The starting design is a nanobody that sits against a largely acidic stretch of loops and strands on an avidin family protein from Nitrosomonas.

Target sequence: MSTDFTNWQIFQSNEDVLIIHSTLNGDQLTGTVVTDDEELVGQLNGSVTGTGFGSIADFKIFWDDGSVGSYLGTLDHDIRLVGITFSVDDPVTQETFVSS

Starting nanobody: EVQLLESGGGEVQPGGSLRLSCAASGFTFSDYSMSWYRQAPGKQREWVSHIRADGVTNYAESVKGRFTISRDNAKNTLYLQMSSLRAEDTAVYYCARTSYDGVRKQYVWGQGTLVTVKP

This is the structural model for those sequences.
């Protein structure tokens, strides 16, 4: 499944699923994020550098409760984003993620 | 210190109404999504409803049209108005604050208030 960074999802290793509606304007990635149960909402801001396989994504999700999650990943051969995520307040506790 | 205290539970006849309250303290109430959960004896805790910080609400299918969630941010209070109550609504009702720390959902739970709908 390839990621077009318009309407996409993140699946985390802890089984959390995030629904993302975003815009990629040049390298700038911005958008809105909601949990799959629609309970929590956040704003996404960051970058995707490169095109296709090997692109690097580096963005944060600023949740309405004030917490911030960091996401760092790369696009694999299937143009899926794969990487790690962690709270900016606790970077040693990490999850992995994959997009679709 | 984050605290949630539910009140308003009691016994009611089928078809009756109750209003639950949840008094919140120790955090900026208006910034958080808030939820009601319930747990009947011998069953898993189940989601009933939530209200987001922006005011958007959702309901479990089993309670749609009968229950209304609301919040008063000036009083730091979450409400659940329950009407057309049925025996299967009998449970301990829990208030919850939900957040996300970038790793997983985090919940803070109240102690619960018992609702009994007589058979």
């Amino acid at each position: 499944m390839s990621t077009d960074f318009t309407n996409w999802q993140i699946f985390q290793s802890n089984e959390d699923v995030l629904i993302i509606h975003s815009t990629l304007n040049g390298d700038q990635l911005t958008g809105t994020v909601v949990t799959d149960d629609e309970e929590l909402v956040g704003q996404l801001n960051g970058s995707v550098t490169g095109t296709g396989f090997g692109s690097i994504a580096d963005f944060k999700i600023f949740w309405d409760d004030g917490s911030v999650g960091s996401y760092l990943g790369t696009l694999d051969h299937d143009i899926r984003l794969v990487g790690i995520t962690f709270s900016v307040d606790d970077p040693v506790t990490q999850e992995t993620f994959v997009s679709s | 210190e984050v605290q949630l205290l539910e009140s308003g539970g009691g016994e009611v006849q089928p078809g009756g109404s109750l209003r639950l309250s949840c008094a919140a303290s120790g955090f900026t109430f208006s910034d958080y999504s808030m939820s009601w959960y319930r747990q009947a004896p011998g069953k898993q805790r189940e989601w009933v409803s939530h209200i987001r910080a922006d005011g958007v609400t959702n309901y479990a299918e089993s309670v749609k049209g009968r229950f209304t969630i609301s919040r008063d941010n000036a009083k730091n209070t979450l409400y659940l108005q329950m009407s057309s109550l049925r025996a299967e609504d009998t449970a301990v009702y829990y208030c919850a604050r939900t957040s996300y720390d970038g790793v997983r959902k985090q919940y803070v739970w109240g102690q619960g208030t018992l609702v009994t709908v007589k058979p």

All structures and binding effects here are computed and would need confirming by experiment. Numbering is sequential along each chain, and residues belong to the nanobody unless marked as the target's.

Ser33, Ser35 and Thr98 hydrogen-bond to target Glu39, while Arg52 in CDR2 lies against it. In CDR3, Tyr100 rests on target Asp16, Leu40 and Trp63, and Lys105 forms salt bridges with target Asp37 and Glu39. Each mutant is made from, and compared with, the best design so far.

What does proline in place of Gly102 do?

Prediction: Binding is weaker. The glycine, in CDR3, only brushes target Gly69, Tyr71 and Ser87, and the mutant cannot be placed reliably. Proline's constrained backbone may distort the loop.

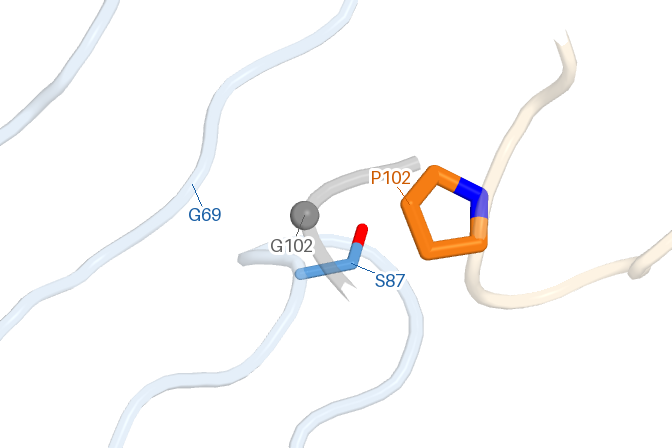
Proline (orange) in place of Gly102 (gray), overlaid on the earlier pose near target Gly69 and Ser87 (blue). Throughout, dashed lines are the polar contacts of just the one model drawn; the text follows the consensus of the predictions, so the two can differ.

How does isoleucine in place of Ser99 fare?

Prediction: Affinity is about the same. Serine grazes target Leu40 and Asp65. Isoleucine rests against that aspartate, but Asp101 loses its backbone hydrogen bond to target Ser87, perhaps offsetting the gain. The change is not kept.

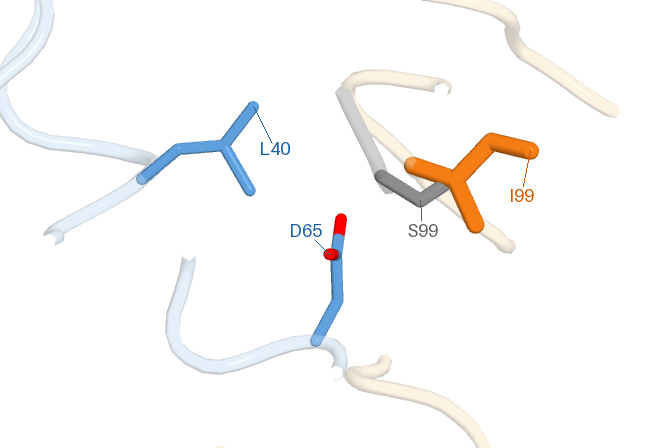
Isoleucine in place of Ser99, beside target Leu40 and Asp65.

What about arginine in place of Lys105, with aspartate in place of Tyr107?

Prediction: The pair lowers affinity. Lysine pairs with target Asp37 and Glu39, and tyrosine lightly touches the latter. The new contacts are uncertain. Arginine keeps the positive charge but may fit differently, while aspartate could repel the glutamate.

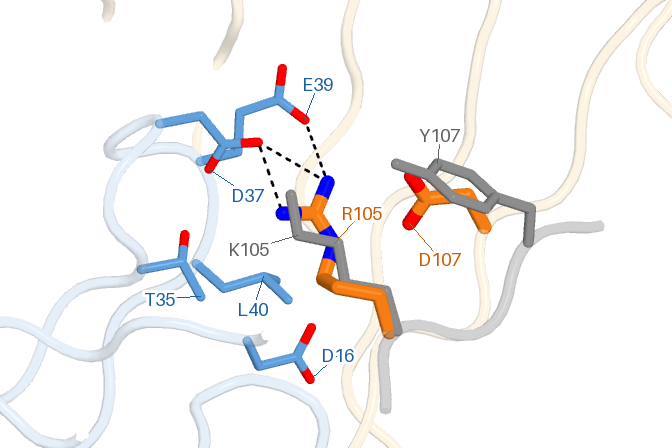
Arginine in place of Lys105 and aspartate in place of Tyr107, near target Asp37 and Glu39.

What follows from histidine in place of Arg52?

Prediction: Binding weakens. Arginine hydrogen-bonds to the backbone of target Glu38 and lies along target Glu39 and Val41. No dependable arrangement emerges with histidine, which is shorter and mostly neutral, so it may suit this acidic loop less well.

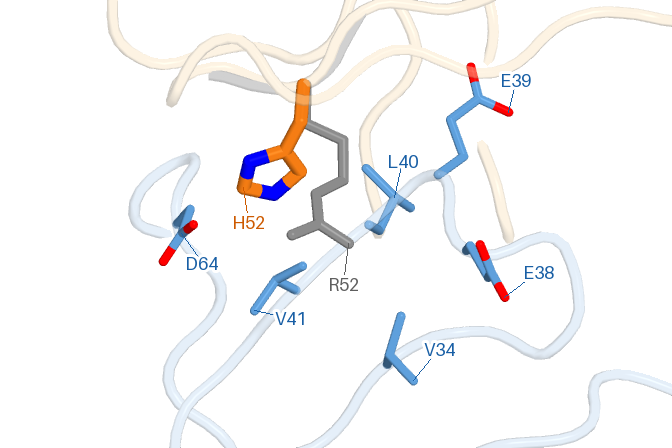
Histidine in place of Arg52, overlaid near target Glu38, Glu39 and Val41.

How does the nanobody respond to proline in place of Ser99 and glycine in place of Lys105?

Prediction: Affinity is lower. Serine makes little contact, but removing the lysine side chain removes its salt bridges and its packing against target Thr35 and Leu40. Either change could also reshape CDR3, and the mutant's position is unresolved.

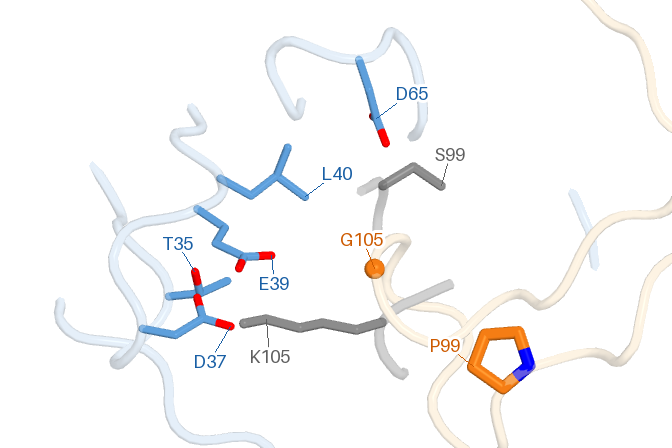
Proline in place of Ser99 and glycine in place of Lys105, near target Asp37, Glu39 and Asp65.

What happens with phenylalanine in place of both Asp31 and Ser33?

Prediction: This mutant binds more weakly. In CDR1, Asp31 skims target Asp64 and Asp65, while Ser33 hydrogen-bonds to the backbone of target Glu39. Phenylalanine lacks serine's hydroxyl and may crowd that spot, though there is no trustworthy structure to show it.

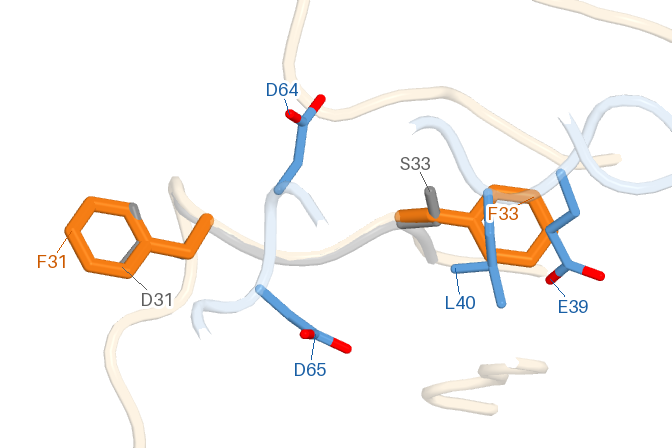
Phenylalanine in place of Asp31 and Ser33, overlaid near target Glu39, Asp64 and Asp65.

What is the effect of aspartate in place of Tyr100?

Prediction: Affinity drops. Tyrosine hydrogen-bonds to target Asp16 and covers target Leu40 and Trp63. The mutant's contacts are unknown, but a short acid probably sacrifices that nonpolar packing and brings like charges together.

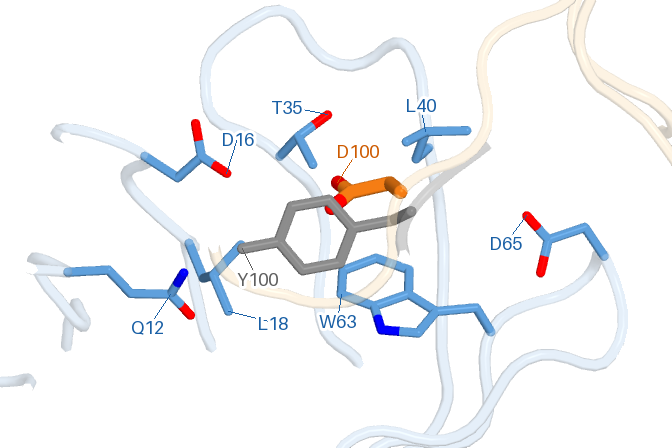
Aspartate in place of Tyr100, overlaid near target Asp16, Leu40 and Trp63.

How do glutamate in place of Asp101 and glutamine in place of Gly102 fare?

Prediction: Together they weaken binding. Asp101 bonds to target Ser87 through its own backbone, and glycine hardly touches the target. The mutant has no reliable placement, and these contacts do not explain the loss.

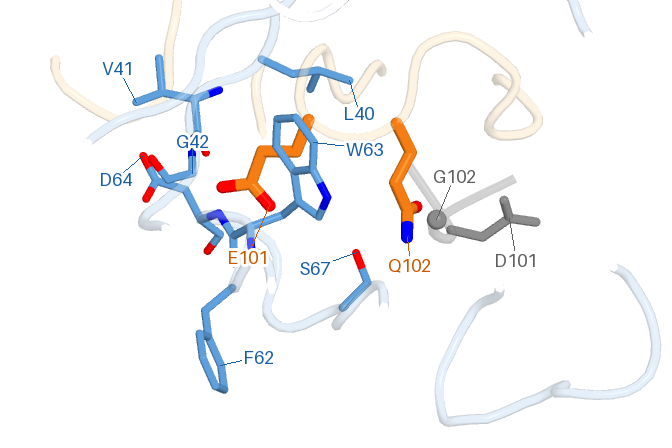
Glutamate in place of Asp101 and glutamine in place of Gly102, overlaid near target Trp63 and Ser67.

What does isoleucine in place of Lys105 do?

Prediction: It lowers affinity. Lysine offers both a hydrocarbon stem to target Thr35 and Leu40 and a charged tip to target Asp37 and Glu39. Isoleucine's fit is uncertain, but it cannot form salt bridges, which suggests that the charge matters.

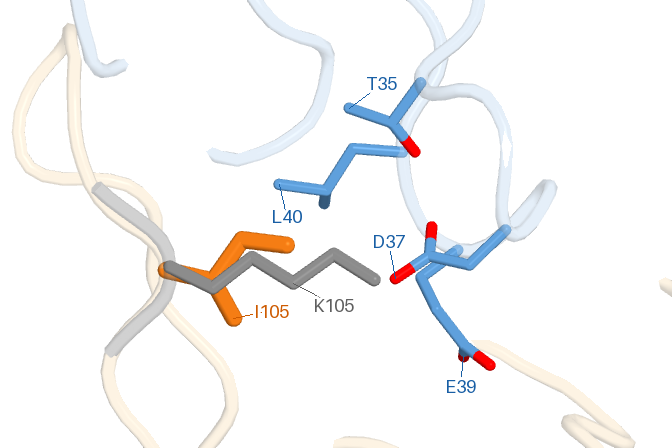
Isoleucine in place of Lys105, beside target Thr35, Asp37, Glu39 and Leu40.

What about phenylalanine in place of Tyr32, with leucine in place of Gly102?

Prediction: Binding comes out weaker. Tyrosine leans on target Asp65, whereas glycine makes only glancing contact. With no clear bound structure, the cause could be the missing hydroxyl, the altered CDR3 or both.

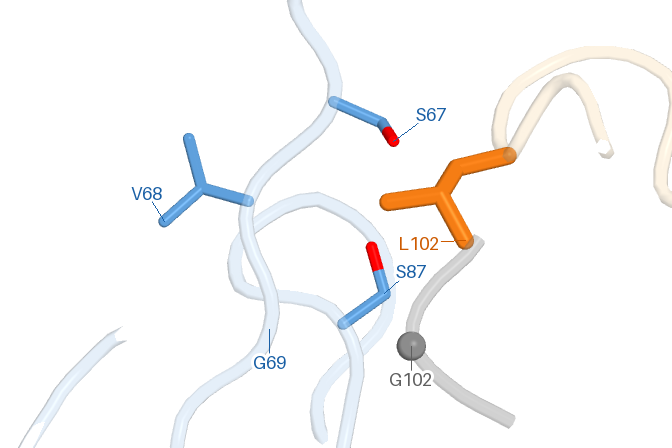
Leucine in place of Gly102, overlaid near target Ser67, Gly69 and Ser87.

How does threonine in place of Ser99 fare?

Prediction: Binding is stronger, and this mutant replaces the starting design as the best design so far. Threonine settles against target Asp65, which serine only grazes, although Ser35 loses its hydrogen bond to target Glu39. Isoleucine makes similar contact without benefit, so threonine's smaller size or hydroxyl may suit this polar spot.

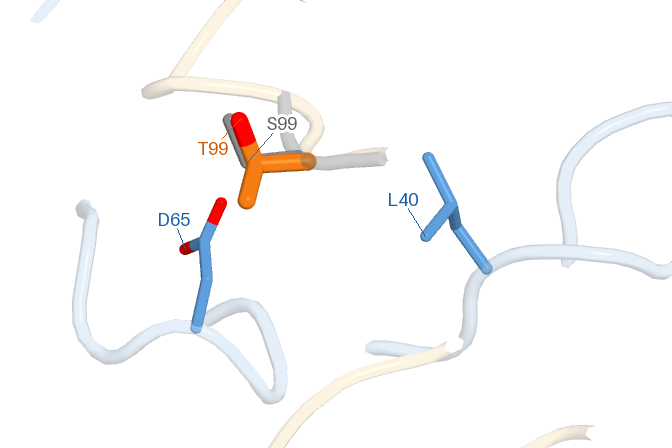
Threonine in place of Ser99, beside target Leu40 and Asp65.

What comes of valine in place of Thr98 and asparagine in place of Val103?

Prediction: Affinity is higher, and both changes are kept. Val98 gives up threonine's hydrogen bond but still rests on target Glu39 and Leu40. Asn103 retains valine's contacts, and its amide adds hydrogen bonds to the backbone of target Thr85 and Thr93. Ser35 also regains its bond to target Glu39, and His50 gains one to the backbone of target Glu38. The added bonds may explain the gain, but neither change is tested alone.

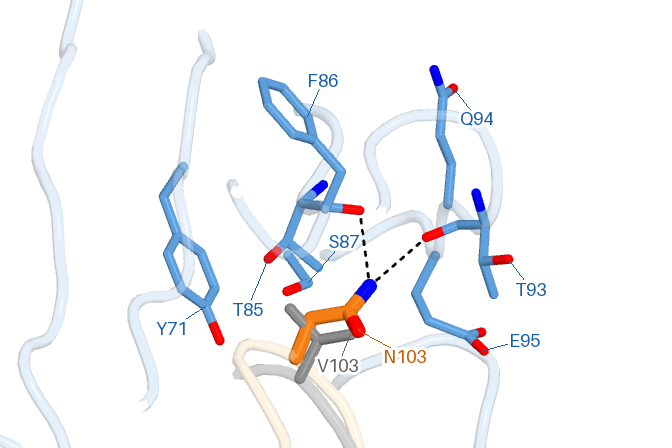
Asparagine in place of Val103, near target Thr85, Phe86 and Thr93.

What happens with serine in place of His50 and phenylalanine in place of Gly102?

Prediction: The pair strengthens binding and is carried forward. Serine loses most of histidine's contact with target Glu38 and Glu39, but framework Tyr37 now hydrogen-bonds to the latter, perhaps because there is more room. Gly102, which by this stage has backbone bonds to target Trp63 and Ser67, gives way to a ring lying against target Asp90. Arg52 trades its bond to target Glu38 for contact with target Leu40. The benefit may come from this wider rearrangement.

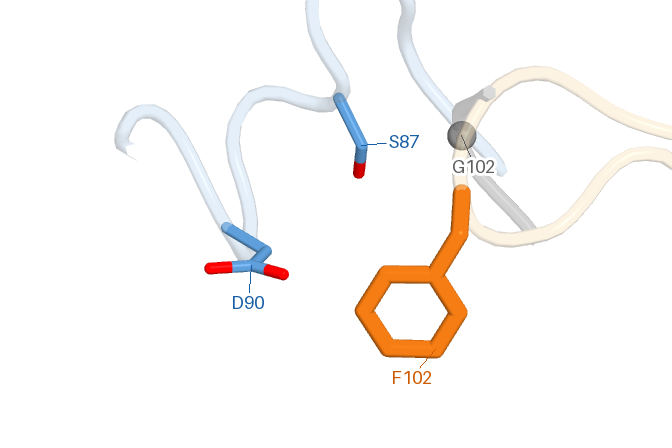
Phenylalanine in place of Gly102 near target Ser87 and Asp90, with the earlier nanobody overlaid on the new pose.

How do phenylalanine in place of Ser33 and threonine in place of Ser50 compare?

Prediction: Binding is far weaker. Ser33 bonds to the backbone of target Glu39, a residue Ser50 just touches, and the mutant cannot be positioned with confidence. Both mutants carrying Phe33 lose ground, which hints at crowding, though each includes another change.

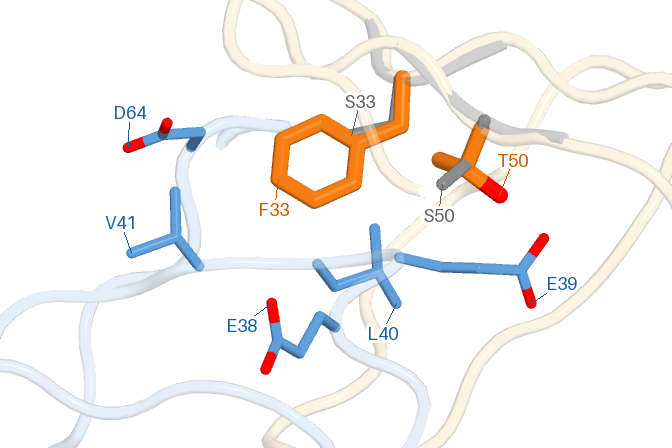
Phenylalanine in place of Ser33 and threonine in place of Ser50, overlaid near target Glu38, Glu39 and Leu40.

What about arginine in place of Ala53, with threonine in place of Asp101?

Prediction: Affinity rises, making this the best design so far. Alanine has no steady contact, whereas arginine reaches target Asp64 and hydrogen-bonds to its backbone. Threonine loses the hydrogen bond Asp101 now makes to target Ser67, but removes a negative charge close to target Asp65. Both changes plausibly suit this acidic loop, and their shares cannot be separated.

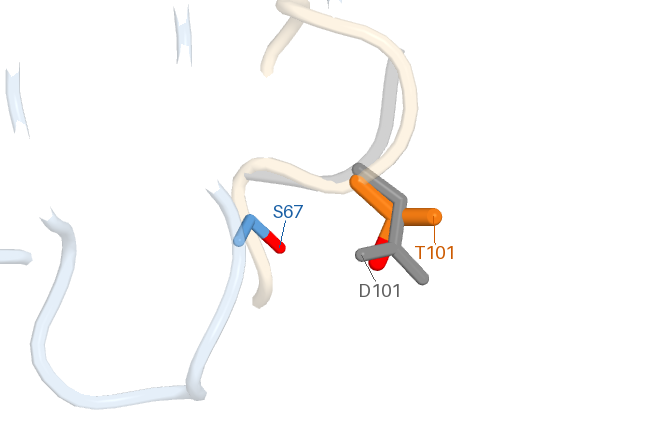
Threonine in place of Asp101, beside target Ser67.

What follows from valine in place of Thr99 and tryptophan in place of Tyr107?

Prediction: Affinity is much lower. Threonine rests on target Asp65, and Tyr107 by now hydrogen-bonds to target Glu39. The new geometry is unclear, but both changes remove a hydroxyl near an acid, and tryptophan may also be too bulky.

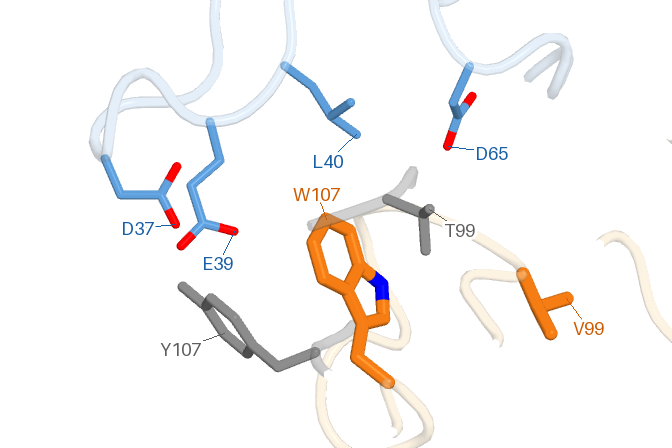
Valine in place of Thr99 and tryptophan in place of Tyr107, near target Glu39 and Asp65.

What do histidine in place of Tyr32 and arginine in place of Asn103 do?

Prediction: They weaken binding greatly. Tyrosine lies against target Asp65, while asparagine hydrogen-bonds to target Thr85 and nestles against target Phe86 and Ser87. No convincing complex emerges. Arginine may be too long for that site, or histidine may pack less well.

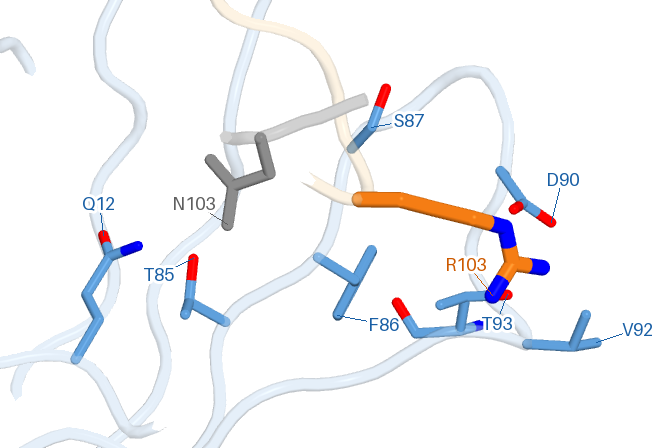
Arginine in place of Asn103, overlaid near target Thr85, Phe86 and Ser87.

The best design overall carries Ser50, Arg53, Val98, Thr99, Thr101, Phe102 and Asn103. Its predicted binding is far stronger than the starting design's, and its interface is modelled with confidence.

Final nanobody: EVQLLESGGGEVQPGGSLRLSCAASGFTFSDYSMSWYRQAPGKQREWVSSIRRDGVTNYAESVKGRFTISRDNAKNTLYLQMSSLRAEDTAVYYCARVTYTFNRKQYVWGQGTLVTVKP

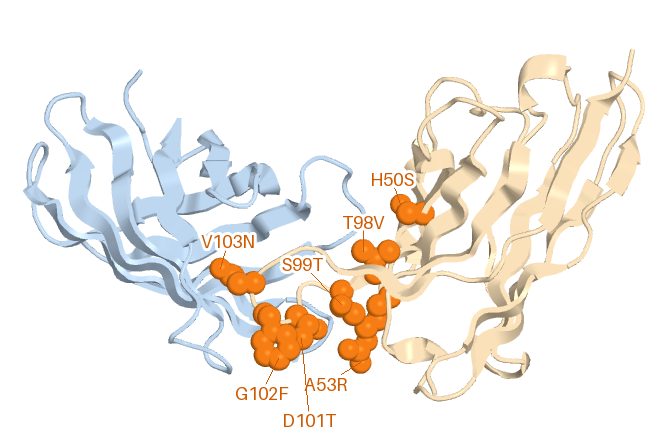
The final complex, with the target pale blue, the nanobody pale orange and the changed side chains as orange spheres.

The predictions favor a binder that surrounds target Glu39 with hydrogen-bond donors, here Ser33, Ser35, Tyr37 and Tyr107. They also favor long, positive side chains at the acidic loops: Lys105 at target Asp37 and Glu39, Arg52 along target Glu39 to Val41, and Arg53 at target Asp64. Aromatic Tyr100 covers target Leu40 and Trp63, while Tyr32 and the small, polar Thr99 meet target Asp65. Paired changes support a small residue at 50, valine at 98, a neutral residue at 101, phenylalanine at 102 and a compact amide at 103.

Predicted affinity suffers with proline at 102, an acid at 100, histidine at 52 or isoleucine at 105. Bulk at 33, arginine at 103 and replacement of Tyr32 or Tyr107 also look worth avoiding, though that evidence comes only from combined changes.